# Shaping a helical minibinder against a DUF1579 protein

The binder covers a patch of β-strands and adjoining loops on a DUF1579 domain-containing protein from the Telluria group. Aromatic side chains lie across this surface, with charged and polar ones around them. All structures and outcomes here are computed predictions, untested by experiment.

Target sequence: MIRKFLLAVAMLIAVSAHGAENAACGAPEYMQFDFWVGNWEAFDRGGKLLGHTVIEKVEQGCVLQEWWRGNGTENGAGTSLSMYDRKHKLWRHVWTSARGNFAPIDGGWQGDRMLMTGYFINDKGEREFHRTVWKPIPGGVHHVWDASTDGGVTWTVLHEAWLRRTDKVLVK

Starting binder, 82 residues: MDEEKKEQILEFLEKLKEASKGDPEARAEVKRFIRKFKEEGMLSKQDLGKIFNIIKKSPQWEILGRGFALLFQYNERKRREQ

Predicted complex (target, then binder):
């Protein structure tokens, strides 16, 4: 199973690399977040449209760049960069927002989901531990960002979305 | 991979123990966490909560927080393997 999967990934990498000159990011780990690449509409649990997002590979395939465009002021806007850091063997992700927030997180692929974490100071001045999960699901991607002030014993959801692919031309 | 991550986590726990030098109760708990991690290969969610509470009180919380993140992520993976 694993050996056959690695061979399939290597063959896909070779085919994909015909149009690219950068083999520096050809290791299988660089493809672990590829399920997130696409043009997406984002929905809440009840099916309400929250906004849209575009995720593309940039820097000759080494980096994922996200543009998030939420509906209304409450859903926000921002961009992020994500890449595999081969020297530290972990994924890095930095979220930057139209409200001036800077949120670096890191972590990695856990077999069925991308799990990253970070530390932040909330609006009350409290130290928070944040968790962000992206999971491929039938029909798209499930994304949860939650926070804990007690080290992960209890969690408060800050953002949750179900991403569905769209053929619409999306504004970045 | 696992052995490298385990060593990084043990290194973090040793740093947490040193940062707890002025709090005998916290230091004793961290010694217990080190022993448990060596023996069992993971810690409980409640143990992680106690560790985070120690970190929150430390002036080194940003550096120690990185070690906590490694432990949390490792612990999540090991829990799913059981």
């Amino acid at each position: 199973m694993i050996r056959k999967f690695l061979l399939a990934v290597a063959m896909l990498i070779a085919v994909s690399a015909h149009g690219a000159e950068n083999a520096a990011c050809g290791a299988p780990e660089y493809m672990q977040f590829d399920f997130w690449v696409g043009n997406w509409e984002a929905f809440d649990r009840g099916g309400k449209l929250l906004g849209h997002t575009v995720i593309e590979k940039v820097e000759q395939g080494c980096v994922l760049q996200e543009w998030w465009r939420g509906n209304g002021t409450e859903n926000g806007a921002g961009t992020s960069l994500s890449m595999y850091d081969r020297k530290h063997k972990l994924w890095r992700h930095v979220w930057t927002s139209a409200r001036g927030n800077f949120a670096p997180i890191d972590g990695g692929w856990q077999g069925d989901r991308m799990l990253m974490t970070g530390y932040f100071i909330n609006d009350k001045g409290e130290r928070e531990f944040h968790r962000t999960v992206w999971k491929p699901i039938p029909g798209g991607v499930h994304h949860v960002w939650d926070a804990s002030t007690d080290g992960g014993v209890t969690w408060t959801v800050l953002h949750e979305a179900w991403l569905r692919r769209t053929d619409k031309v999306l504004v970045k | 991979m696992d052995e490298e991550k385990k060593e990084q986590i043990l290194e973090f726990l040793e740093k947490l123990k040193e940062a707890s030098k002025g709090d005998p109760e916290a230091r004793a708990e961290v010694k217990r966490f080190i022993r448990k991690f060596k023996e069992e290969g993971m810690l409980s969610k409640q143990d992680l909560g106690k560790i985070f509470n120690i970190i929150k009180k430390s002036p080194q919380w940003e550096i120690l927080g990185r070690g906590f993140a490694l432990l949390f992520q490792y612990n999540e993976r090991k829990r799913r393997e059981q």

The binder meets the target mainly through helices 3 and 4. Its F52, W61, F68 and F72 lie against a surface that includes target Y119, F129 and W155, while its E4, E76 and R80 form salt bridges with target K89, R113 and D112, respectively. Each design below makes a swap in the baseline, the best binder so far, and is compared with it.

Design 1. The swap E4I, in helix 1, reduces predicted binding. Glutamate pairs with target K89, whereas isoleucine finds no steady partner. Binder M1 gains contacts with target Q32 and G108, but binder D2 comes near the like charge of target E29, and binder Q73 loses its hydrogen bonds to target D106 and Q110. The cost may lie in these wider shifts as much as in the missing salt bridge. E4 stays.

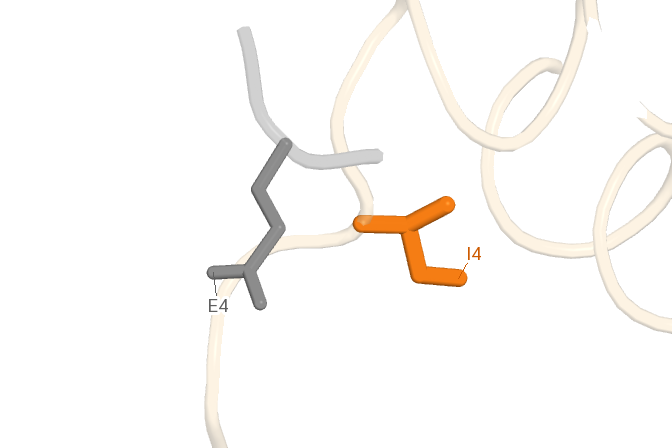
E4I with the old binder laid onto the new pose, the old side chain gray and the new one orange; target residues, blue in the close-ups, are too distant to be drawn here. In every panel, a dashed line is a polar contact in that particular model; only those that persist from model to model count as bonds in the text.

Design 2. With E76D, in helix 4, predicted binding is reduced. Aspartate keeps the salt bridge to target R113 but, being one carbon shorter, no longer rests against target L115. Binder Q73 also loses its hydrogen bond to target Q110. The position seems to need reach as well as charge, and glutamate is retained.

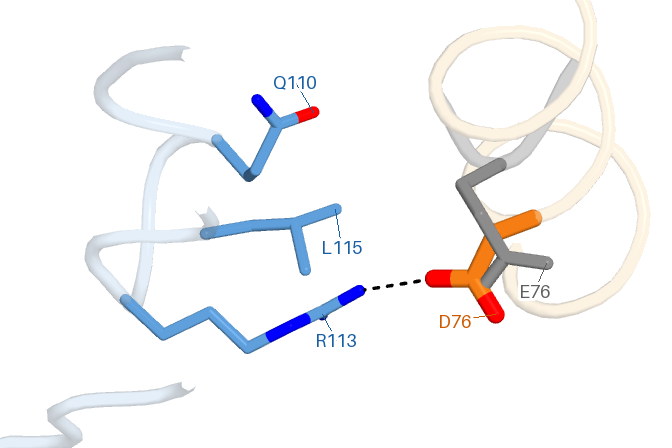
E76D with target Q110, R113 and L115.

Design 3. G65A improves predicted binding. Glycine, in helix 4, meets target Y119 through a backbone hydrogen bond, and alanine brings a methyl group to pack against that ring. Binder K56 gains packing with target R127, though binder F52 loses it with Y119. The methyl probably fills a small gap, and alanine also favors a helix more than glycine does. This design becomes the baseline.

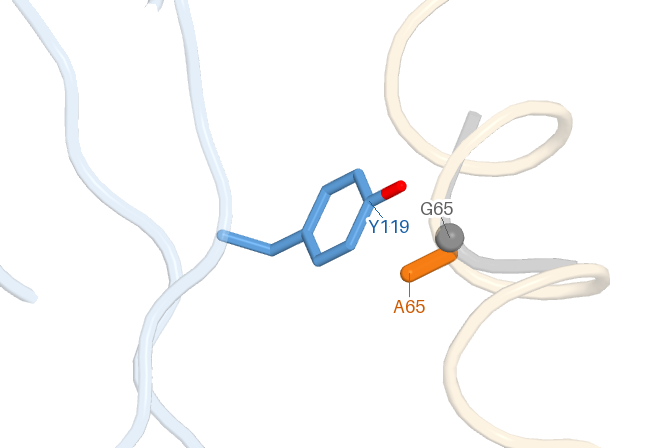
G65A with target Y119.

Design 4. After K5R, in helix 1, predicted binding is essentially unchanged. Lysine only grazes target K89, while arginine hydrogen-bonds to the backbone of target H88 and K89. Binder K56 meanwhile stops packing against target R127. Hydrogen bonds at an exposed edge compete with water, which may explain why they add so little. The swap is not kept.

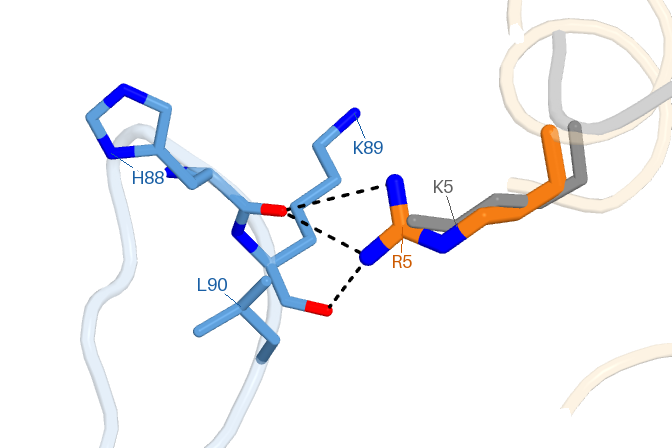
K5R with target H88, K89 and L90.

Design 5. A69V greatly reduces predicted binding. Alanine, in helix 4, lightly touches target T117 and F129. Valine brushes D106 and Y119 as well without packing firmly against any of them, and binder K56 loses its packing with target R127. These light contacts do not explain so large a drop, but a β-branched side chain may sit badly in the helix or crowd its approach to the strands. Alanine remains.

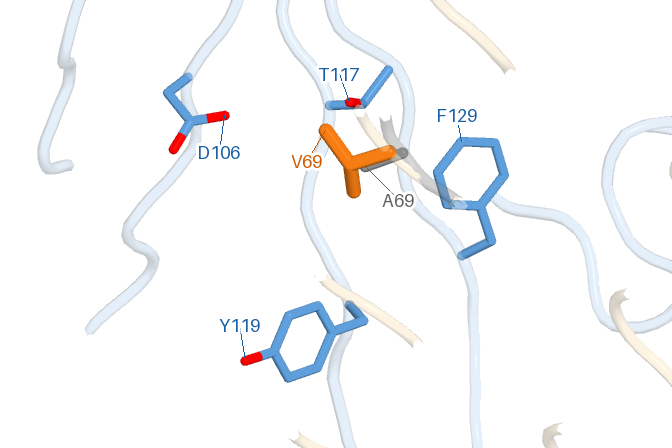
A69V with target D106, T117, Y119 and F129.

Design 6. F52Y, in helix 3, leaves predicted binding about the same. Both rings lie against target F129, T149, D150 and G151, and tyrosine adds hydrogen bonds to the backbone of target R127 and F129. Binder K56 again loses its packing with R127. The new bonds may only repay the cost of taking the hydroxyl out of water, and the baseline stands.

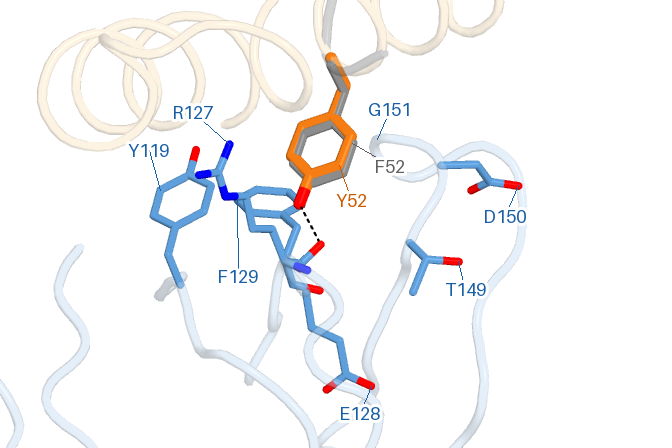
F52Y with target Y119, R127 to F129 and T149 to G151.

Design 7. Predicted binding is effectively unchanged by E62D, in helix 4. Either acid makes only glancing contact with target Y119, so shortening the side chain appears to remove nothing the interface uses. E62 stays.

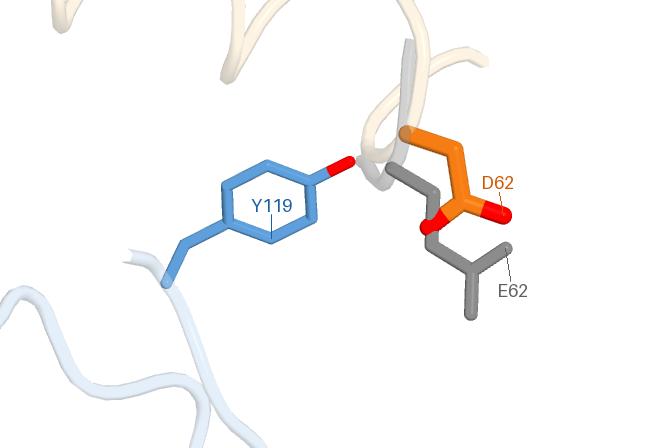
E62D with target Y119.

Design 8. With W61F, in helix 4, predicted binding is improved. Phenylalanine packs against target Y119 and R127, as tryptophan does. The differences lie nearby: binder F52 and A69 now pack against Y119, while binder K56 gives up its packing with R127. The smaller ring may let its neighbors settle more closely around the tyrosine. The baseline now carries G65A/W61F.

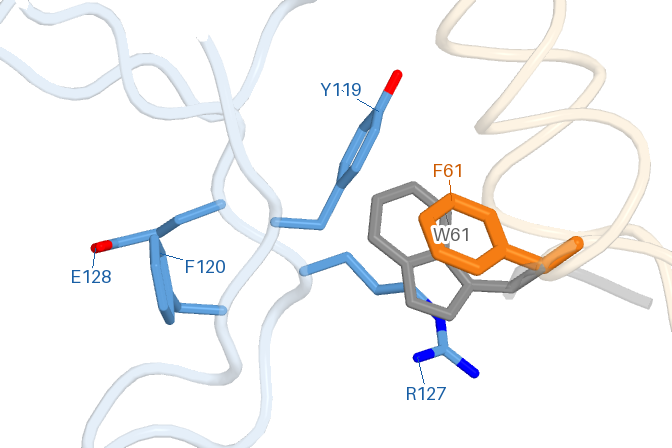
W61F with target Y119, F120, R127 and E128.

Design 9. F52W improves predicted binding. Tryptophan keeps phenylalanine's packing against target F129, D150 and G151, trades Y119 for R127 and E128, and hydrogen-bonds to the backbone of T149. Binder K56 loses its own bond to T149, and binder A65 and A69 lose backbone hydrogen bonds to target Y119. The broad indole, which can both span strand and loop and donate a hydrogen bond, seems to outweigh these losses. The baseline becomes G65A/W61F/F52W.

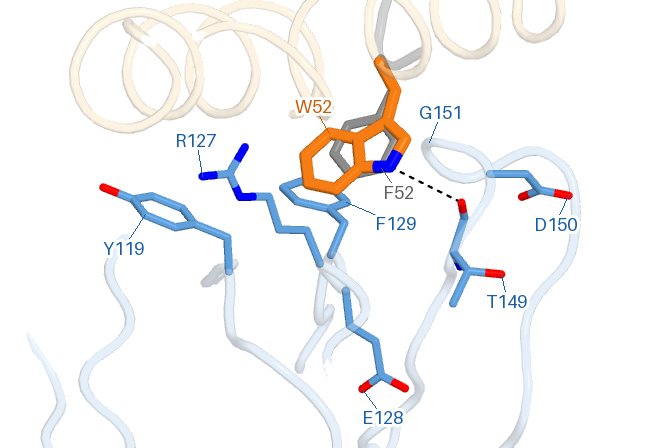
F52W with target Y119, R127 to F129 and T149 to G151.

Design 10. E62D, made in this newer baseline, leaves predicted binding much as it is. Glutamate and aspartate still only skim target Y119, so the altered aromatic residues nearby have apparently not made length matter here. The swap is set aside.

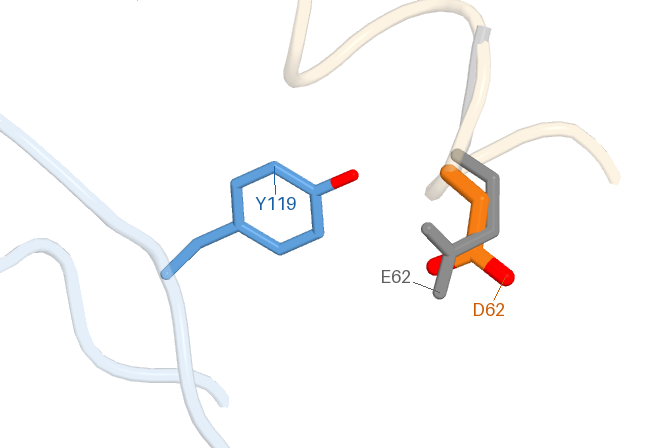
E62D with target Y119.

Design 11. A65T reduces predicted binding. Threonine packs against target Y119 just as alanine does, so the contacts offer no explanation. Together with design 3, the result suggests a space that suits a methyl group better than a branched, polar side chain. Threonine is also a poorer helix former. A65 is retained.

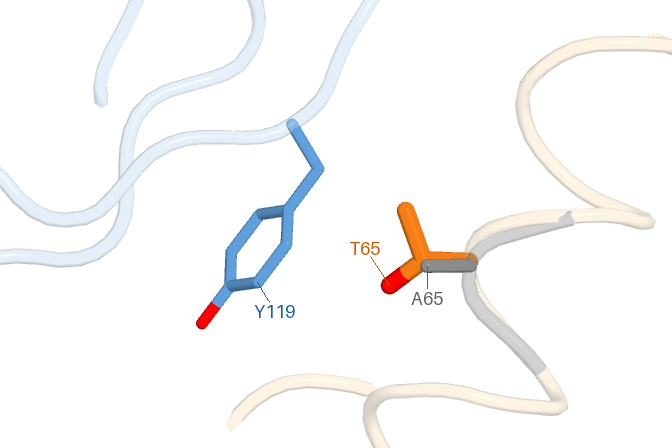
A65T with target Y119.

Design 12. Predicted binding is reduced by F72W, in helix 4. Tryptophan keeps phenylalanine's contacts with target T117, F129, R131 and W155 and extends to L115. Binder E62 and Q73 gain packing with target Y119 and T117, respectively, but Q73 loses its hydrogen bond to target Q110, and binder E76 its salt bridge to target R113. The larger ring probably pushes these polar pairs out of position. Phenylalanine stays.

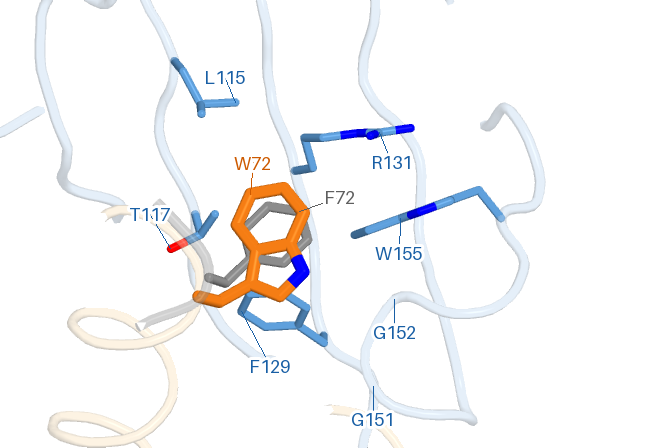
F72W with target L115, T117, F129, R131, G151, G152 and W155.

Design 13. With F61L, predicted binding is reduced. Leucine still packs against target Y119 and R127, and binder W52 gains contact with Y119. However, the hydrogen bonds from binder K56 to target R127 and from binder Q73 to target Q110 disappear, as does the salt bridge between binder E76 and target R113. Since phenylalanine outperforms both tryptophan and leucine, a flat ring of moderate size may seat the helix best. F61 is kept.

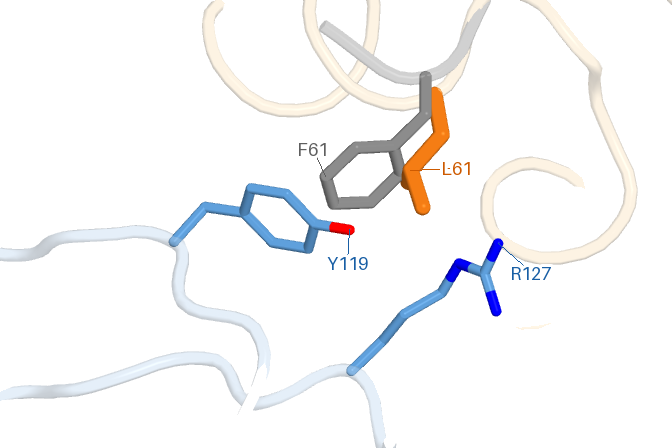
F61L with target Y119 and R127.

Design 14. The charge reversal E76K sharply reduces predicted binding. Lysine preserves the packing against target L115, but it forfeits the salt bridge to target R113 and brings a positive charge near target R131. Binder Q73 also loses its bond to target Q110. Attraction has likely turned into repulsion, which would explain a heavier penalty than in design 2. The baseline keeps E76.

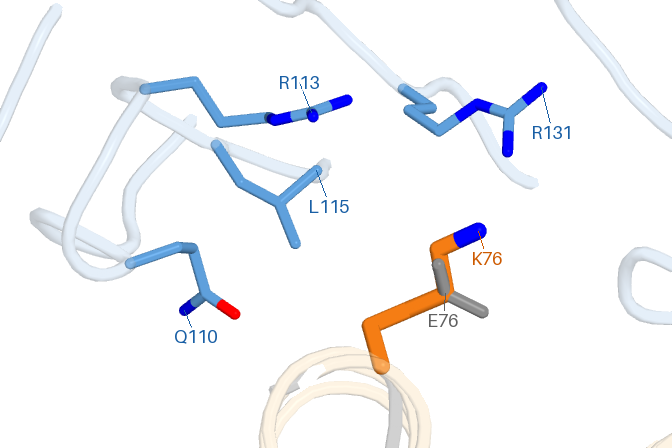
E76K with target Q110, R113, L115 and R131.

Design 15. E4Q leaves predicted binding virtually unchanged. Glutamine cannot form glutamate's salt bridge and makes only faint contact with target K89. That bridge therefore seems dispensable, and the penalty in design 1 more likely comes from isoleucine itself or the shifts that accompany it. The swap is not adopted.

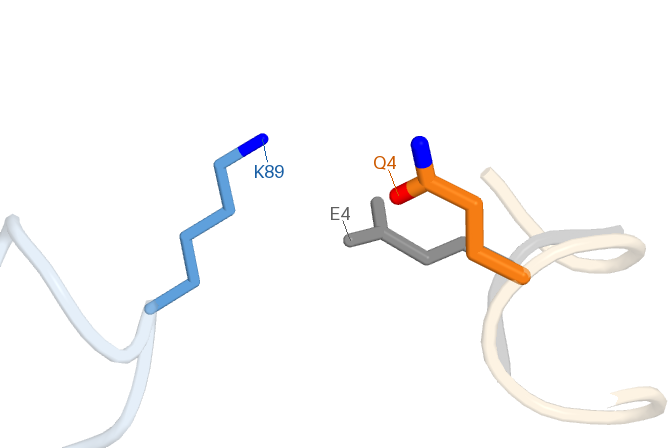
E4Q with target K89.

The best binder overall is design 9, carrying G65A/W61F/F52W. Its predicted binding is greatly improved over the start, and its interface is modelled with confidence.

Final binder: MDEEKKEQILEFLEKLKEASKGDPEARAEVKRFIRKFKEEGMLSKQDLGKIWNIIKKSPQFEILARGFALLFQYNERKRREQ

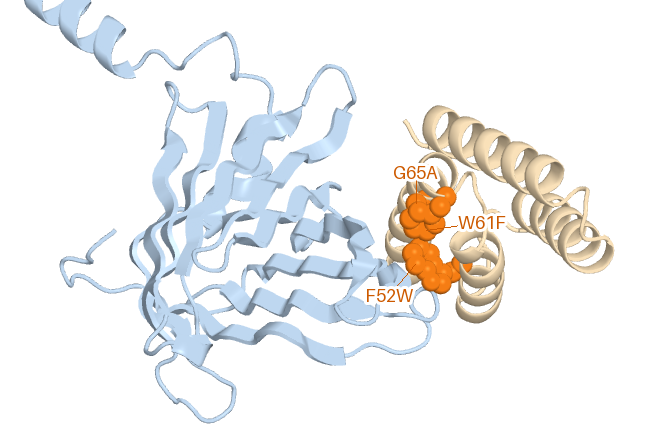
The final complex, with the target pale blue, the binder pale orange and the side chains that differ from the start as orange spheres.

For this target, the predictions favor aromatic side chains sized to their sites. On the binder, that means tryptophan at 52, between target R127 to F129 and the T149 to G151 loop; phenylalanine at 61, against target Y119 and R127; and phenylalanine at 72, against target T117, F129, R131 and W155. Binder F68 also lies on target F129 and G151, though no swap tests it. Where helix 4 passes close to the strands, alanine is preferred at 65 and 69.

Beside this core, the predictions favor glutamate at binder position 76, with the charge to pair with target R113 and the length to reach L115. Binder Q73 and R80 supply further polar contacts but are not themselves varied, and positions 4, 5 and 62 tolerate conservative swaps without gain. The choices to avoid are isoleucine at 4, leucine at 61, β-branched residues at 65 or 69, tryptophan at 72, and a shorter acid or, above all, a positive charge at 76.